The binder covered a compact patch on a YhcH/YjgK/YiaL family protein from the Rhizobium/Agrobacterium group. The patch ran from a helix through a loop into a short strand, mixing nonpolar side chains with a few charged ones.

Target sequence: MITGSLHHWQFYRATLPACIISAIEAVTALDLPNLPTGRHEIDGEDIFLLIQELSTKPANQLRPEAHRRYIDIQILLEGREAYGVAFPDPHLVPIDDRLETQDIAFYPARPSEYSVELSADDFIVFFPGEFHRPCCEIGAPLAIRKAVIKIDARLLASH

Starting minibinder, 75 residues: SLVEAFAAEGMTEEELDAAVAESKEKYEAFFIKHPEDDNTRVYYVAAKEDGEKKKYTLKFKKNEEGKYNLIEVKQ

At the start, the binder's first strand reached from target Ala26 and Ala29 in the helix to the target strand at Arg39 through Ile42. Its second strand met target Ala29 and the loop residues Leu35 and Pro36. Every structure, gain, loss and tie described here was computed, and none was measured.

## Design 1: Ile32Tyr

The takeaway for Ile32Tyr was that predicted binding deteriorated. On the binder's first strand, isoleucine had rested against target Leu30, His40 and Ile42. With tyrosine, no reliable complex emerged, perhaps because the ring was too bulky for that space. The starting design remained the incumbent.

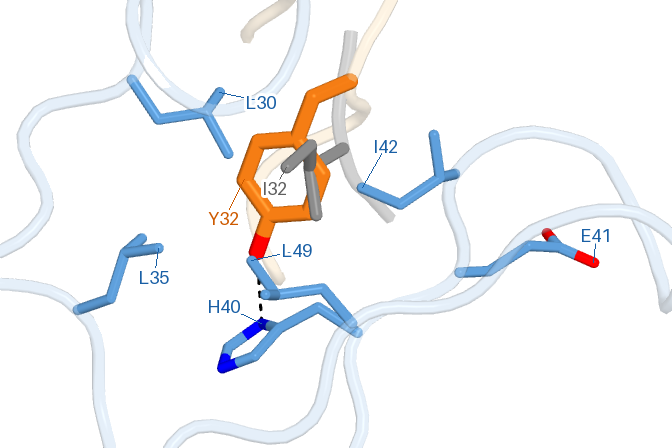
Ile32Tyr, with the old side chain gray, the new one orange, and target residues including Leu30, His40 and Ile42 blue. These views use one predicted model apiece and draw its polar contacts as dashes; the discussion ignores those that don't recur across predictions.

## Design 2: Lys55Phe

Lys55Phe made the binder bind far better in the prediction. This third-strand lysine had only grazed target Ala29, Leu30 and Asp31, whereas phenylalanine settled against the latter two. Binder Ile32, Tyr44 and Ala46 also gained contacts with target Leu35, His40 and Leu30, respectively. A nonpolar ring probably suited the leucine better than a flexible, charged chain. This design became the incumbent.

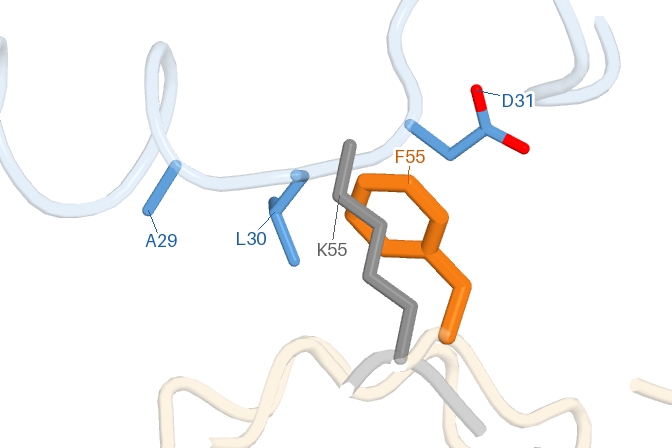
Lys55Phe beside target Ala29, Leu30 and Asp31.

## Design 3: Lys33Glu

Versus the incumbent, the Lys33Glu variant was predicted to be a much weaker binder. Lys33, on the binder's first strand, had held target Glu41 through packing, a backbone hydrogen bond and a salt bridge. The variant could not be placed with confidence, plausibly because two negative charges now faced each other. It was dropped.

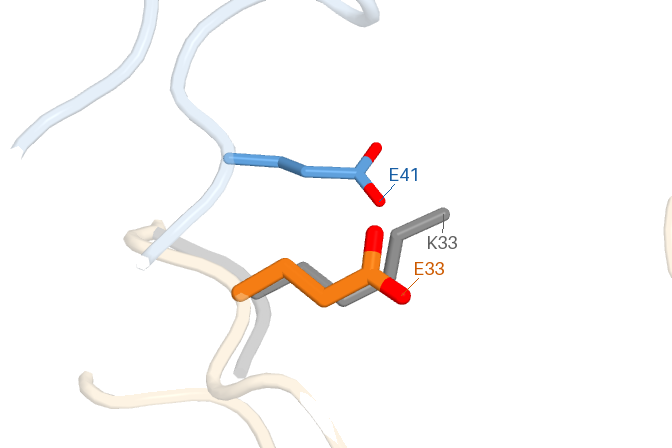
Lys33Glu laid onto the earlier pose, next to target Glu41.

## Design 4: Lys33Arg

The binder bearing Lys33Arg was modelled as engaging the target less tightly than the incumbent. Arginine kept the positive charge and the same interactions with target Glu41, and binder His34 gained contact with target Pro36. The contacts did not explain the decline. Lysine stayed.

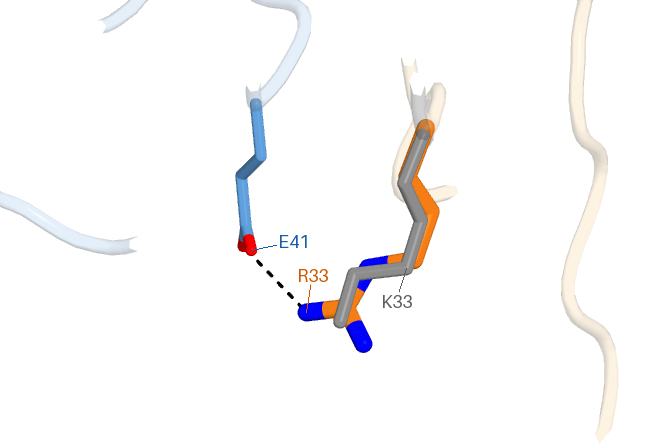
Lys33Arg beside target Glu41.

## Design 5: Tyr44Ala

With Tyr44Ala, the binder was expected to bind far less avidly than the incumbent. The tyrosine on its second strand had lain across target Leu35, Pro36 and His40, and without it no dependable binding geometry appeared. A methyl group presumably could not replace that broad ring, so tyrosine was retained.

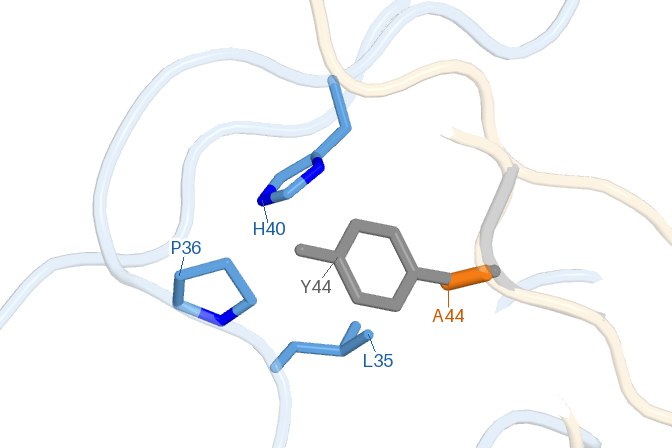
Tyr44Ala laid onto the earlier pose, with target Leu35, Pro36 and His40.

## Design 6: Phe30Val and Ile32Arg

For Phe30Val with Ile32Arg, computed binding deteriorated sharply. On the binder's first strand, Phe30 had covered target Ala26 and Ala29, and Ile32 had met target Leu30, Leu35 and His40. The binder now shifted: valine only brushed target Ile42, and arginine made a backbone hydrogen bond with target Glu41, on which binder Lys33 lost its hold. Lost nonpolar packing was a likely cause, but neither replacement could be blamed alone. Both were discarded.

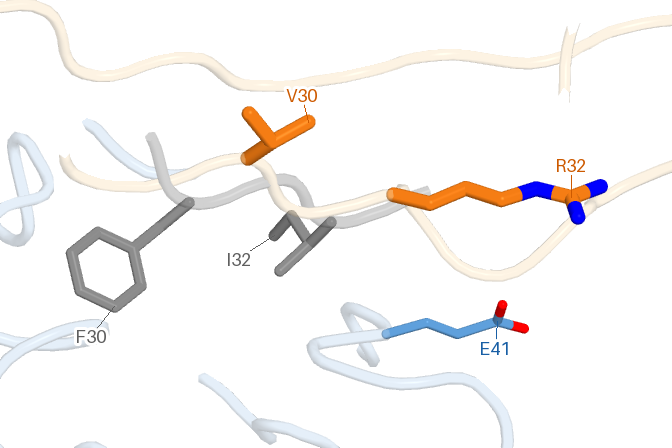
Ile32Arg and Phe30Val with target Glu41, the old binder laid onto the new pose.

## Design 7: Lys53Phe

Lys53Phe made the binder bind far worse, as modelled. Lys53, on its third strand, had leaned on target Ala29 and hydrogen-bonded to that residue's backbone. A phenylalanine side chain cannot donate such a bond, which may be why the variant had no convincing placement. The incumbent stood.

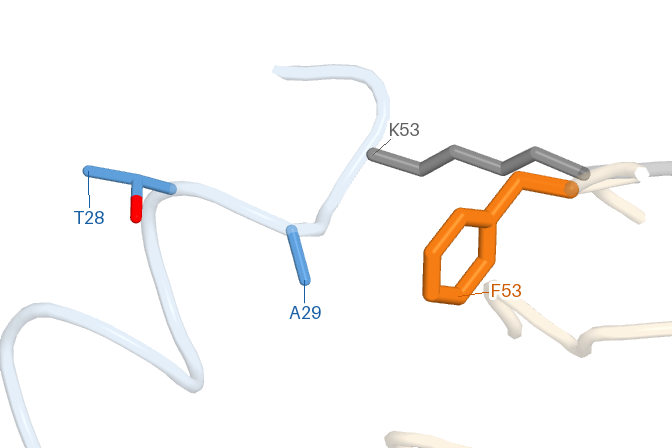
Lys53Phe laid onto the earlier pose, near target Thr28 and Ala29.

## Design 8: Lys33Tyr and Tyr44Trp

Against the incumbent, the variant with Lys33Tyr and Tyr44Trp was predicted to be much the weaker binder, and it gave no reliable complex. One replacement removed the charge facing target Glu41, while the other enlarged the ring over target Leu35, Pro36 and His40. Either could have contributed, and neither was kept.

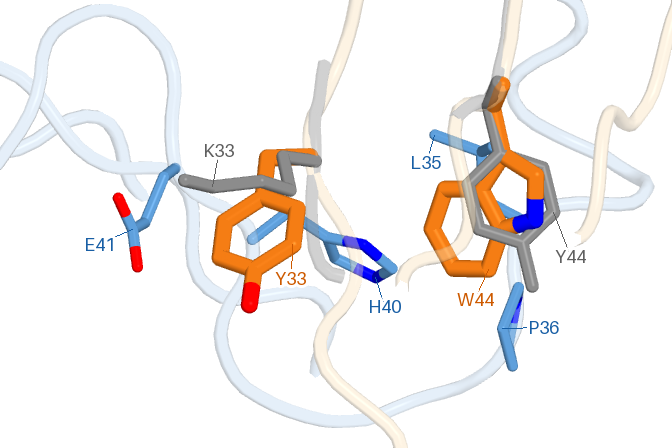
Tyr44Trp and Lys33Tyr laid onto the earlier pose, with target Leu35, Pro36, His40 and Glu41.

## Design 9: Asp17Gln and Phe55Lys

The binder bearing Asp17Gln and Phe55Lys was computed to engage far less tightly than the incumbent, and its placement was uncertain. Asp17, in the binder's second helix, had made no steady target contact, whereas Phe55 had covered target Leu30 and Asp31. Given design 2, the return to lysine was the likelier cause. The pair was dropped.

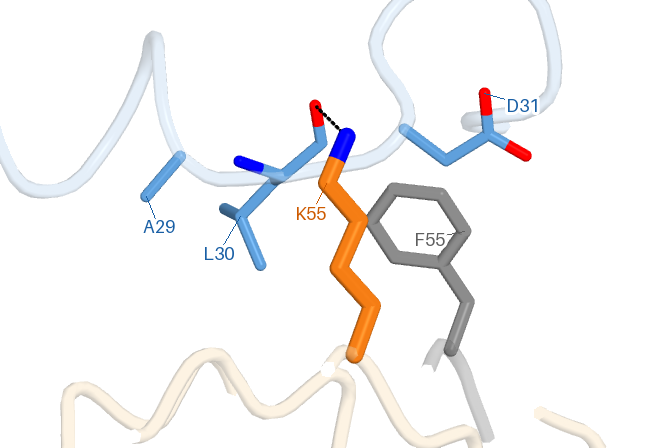
Phe55Lys beside target Ala29, Leu30 and Asp31.

## Design 10: Pro35Val and Phe55Leu

With Pro35Val and Phe55Leu, the binder was expected to bind more avidly than the incumbent. Leucine preserved the packing against target Leu30 and Asp31. The first-strand proline had skimmed target Arg39 and His40, while valine made no steady contact. Binder Phe30 traded target Ala29 for Val27, Leu30 and Ile42, and binder Ala46 lost target Leu30. The gain could not be assigned to either replacement, and both entered the new incumbent.

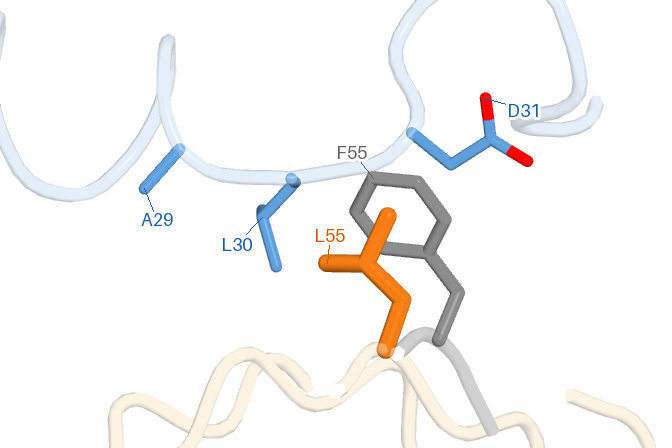
Phe55Leu beside target Ala29, Leu30 and Asp31.

## Design 11: Phe30Met and Tyr44Phe

The takeaway for Phe30Met with Tyr44Phe was a large fall in predicted binding. Binder Phe30 had touched target Ala26, Val27, Leu30 and Ile42, but methionine reached only Ala26, and binder Leu55 lost target Leu30. Phenylalanine at binder position 44 kept the tyrosine's partners. This pointed toward position 30, although a role for the missing hydroxyl was not excluded. Neither replacement was kept.

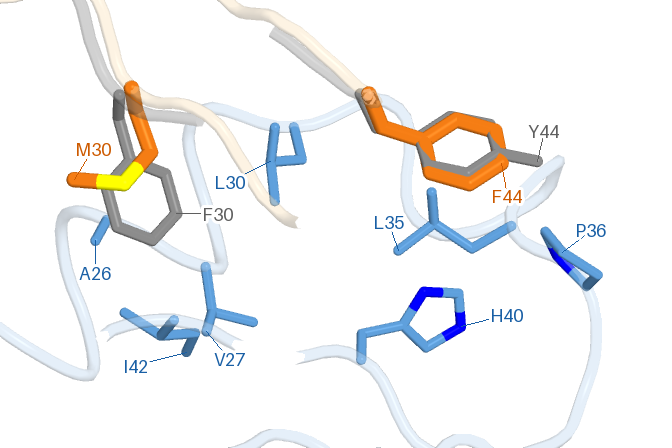
Tyr44Phe and Phe30Met among target residues including Ala26, Leu30, Leu35 and His40.

## Design 12: Phe30Lys

Phe30Lys made the binder bind far worse in the computation. Lysine likewise retained only target Ala26, and binder Leu55 again lost target Leu30. A slender, charged chain seemed a poor substitute for a ring on this nonpolar surface, and the incumbent was unchanged.

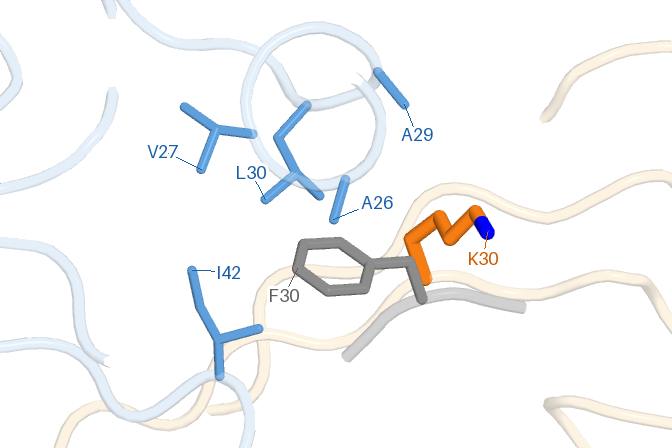
Phe30Lys with target Ala26, Val27, Ala29, Leu30 and Ile42.

## Design 13: Phe30Leu

Versus the incumbent, Phe30Leu gave the weaker predicted binder. Leucine held target Ala26 and Leu30 but missed Val27 and Ile42. Binder Ile32 also lost target Leu35, and binder Leu55 lost target Leu30 and Asp31. The penalty was milder than with lysine, suggesting that nonpolar character helped but the ring's shape mattered too. Phenylalanine stayed.

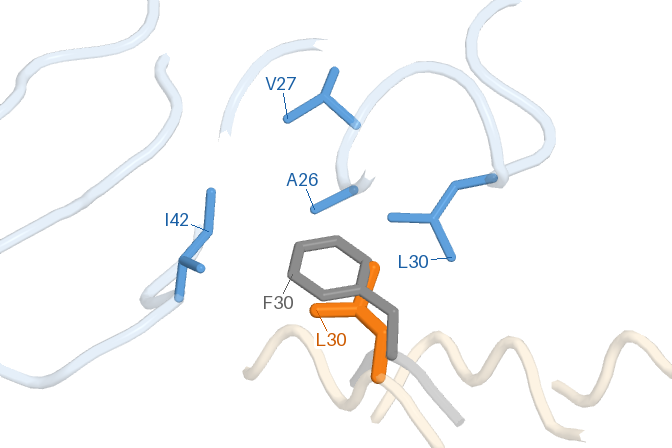
Phe30Leu with target Ala26, Val27, Leu30 and Ile42.

## Design 14: Ala46Phe

The binder bearing Ala46Phe was modelled as engaging far less tightly than the incumbent. This second-strand position extended its reach from target Ala29 to Ala26 as well. Binder Lys24 gained a salt bridge to target Asp43, and binder Leu55 met target Ala29. However, binder Phe30 lost target Val27 and Leu30, and binder Ile32 lost target Leu35. The added bulk apparently displaced more useful packing, and alanine was retained.

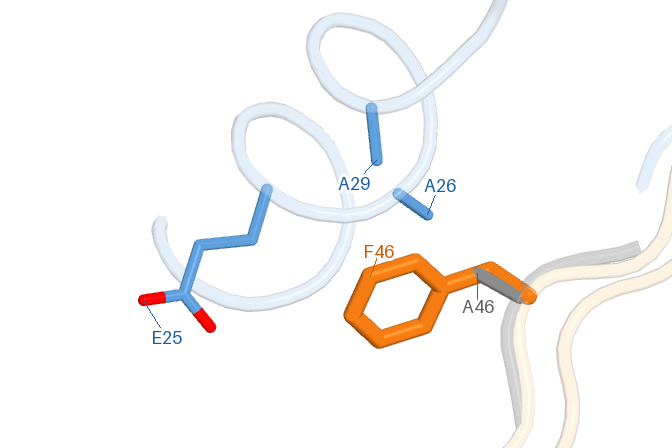
Ala46Phe with target Glu25, Ala26 and Ala29, the old binder laid onto the new pose.

## Design 15: Glu4Ala

With Glu4Ala, the binder was expected to bind about as avidly as the incumbent. Neither side chain at this position in its first helix touched the target steadily, which fitted the neutral result. The replacement was not carried forward.

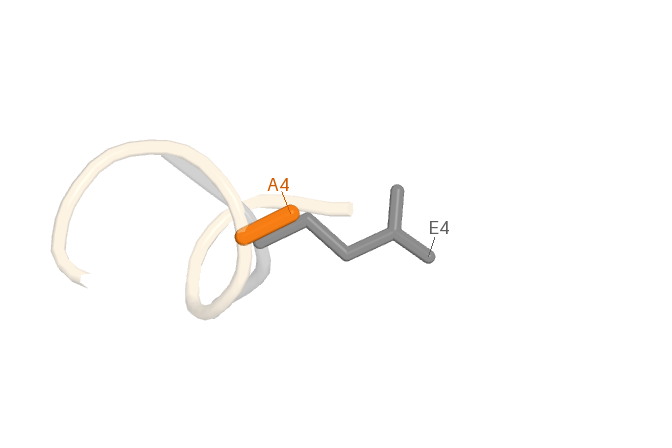
Glu4Ala, with no target residue close enough to be drawn.

## Design 16: Ile32Ala

For Ile32Ala, predicted binding improved. Isoleucine had contacted target Leu30, Leu35, His40 and Ile42, while alanine kept only His40. Binder Lys24 gained a hydrogen bond to the backbone of target Ile42, binder Ala46 regained target Leu30, and binder Phe30 exchanged target Val27, Leu30 and Ile42 for Ala29. A smaller side chain may have let the binder settle more comfortably, though the contacts alone did not establish why. This became the incumbent.

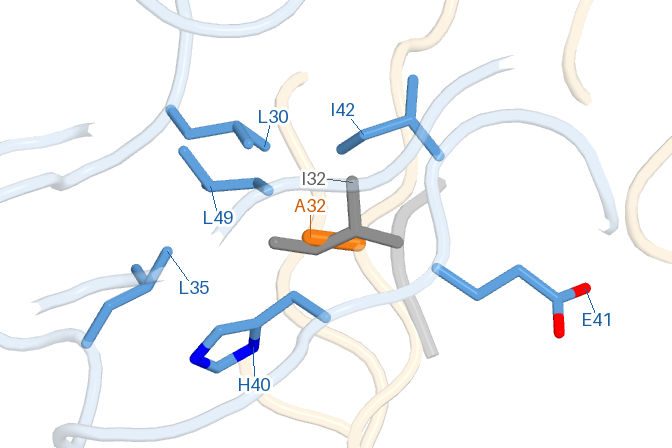
Ile32Ala among target residues including Leu30, Leu35, His40 and Ile42.

## Design 17: Val35Gln and Leu55Phe

Val35Gln and Leu55Phe together made the binder bind better, as predicted from the modelled complex. Binder position 35 had no steady contact before or after. Binder Leu55 had by now touched only target Asp31, and phenylalanine covered target Leu30 too. Binder Lys33 recovered its salt bridge to target Glu41, while binder Lys24 lost its hydrogen bond and binder Ala46 lost target Ala29. The wider ring plausibly helped, but its effect was not isolated. Both replacements were carried forward.

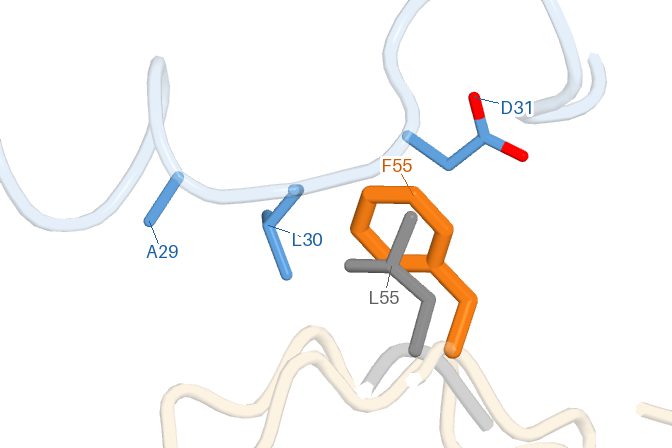
Leu55Phe beside target Ala29, Leu30 and Asp31.

## Design 18: Lys33Tyr

Versus the incumbent, the Lys33Tyr variant was computed to be the weaker binder. Tyrosine kept the backbone hydrogen bond and packing with target Glu41 but lost the salt bridge, suggesting that the charge pairing contributed. Lysine was retained.

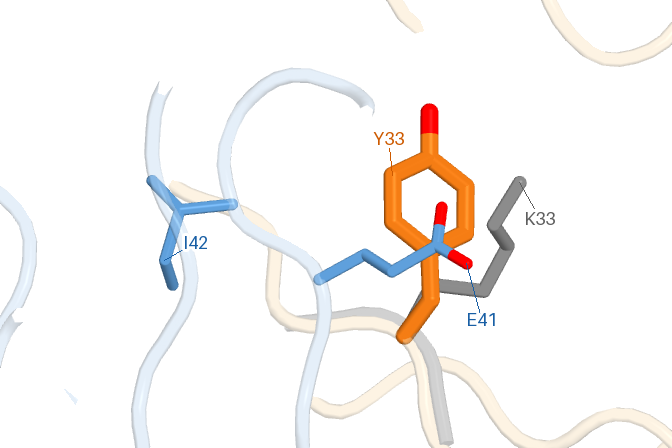
Lys33Tyr beside target Glu41 and Ile42.

## The resulting binder

Design 17 was the best overall. It carried Ile32Ala, Pro35Gln and Lys55Phe, had a confidently modelled interface, and was predicted to bind far better than the start.

Final sequence: SLVEAFAAEGMTEEELDAAVAESKEKYEAFFAKHQEDDNTRVYYVAAKEDGEKKFYTLKFKKNEEGKYNLIEVKQ

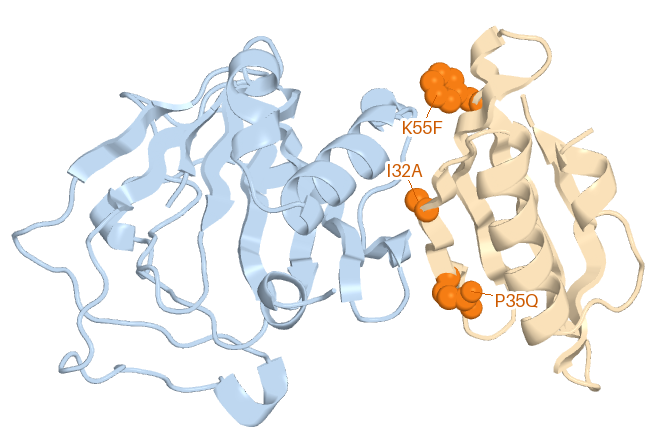
The whole final complex, with the target pale blue, the binder pale orange, and side chains that differ from the start as orange spheres.

## What the target wanted

The predictions favored aromatic side chains over the target's helix and loop: binder Phe30 on target Ala26 and Ala29, binder Tyr44 on target Leu35, Pro36 and neighboring His40, and binder Phe55 on target Leu30 and Asp31. Leucine was also workable at binder position 55. Between these rings, alanine fared best of the residues tried at binder positions 32 and 46.

Polar contacts completed the interface. Binder Lys33 paired with target Glu41 through both backbone and charge, and even arginine did not match it. Binder Lys53 hydrogen-bonded to the backbone of target Ala29, and binder His34, which was never varied, to that of target Arg39.

On the binder, the predictions argued against large rings at 32, 46 and 53, lysine at 30 or 55, losing the ring at 30 or 44, and removing or reversing the charge at 33.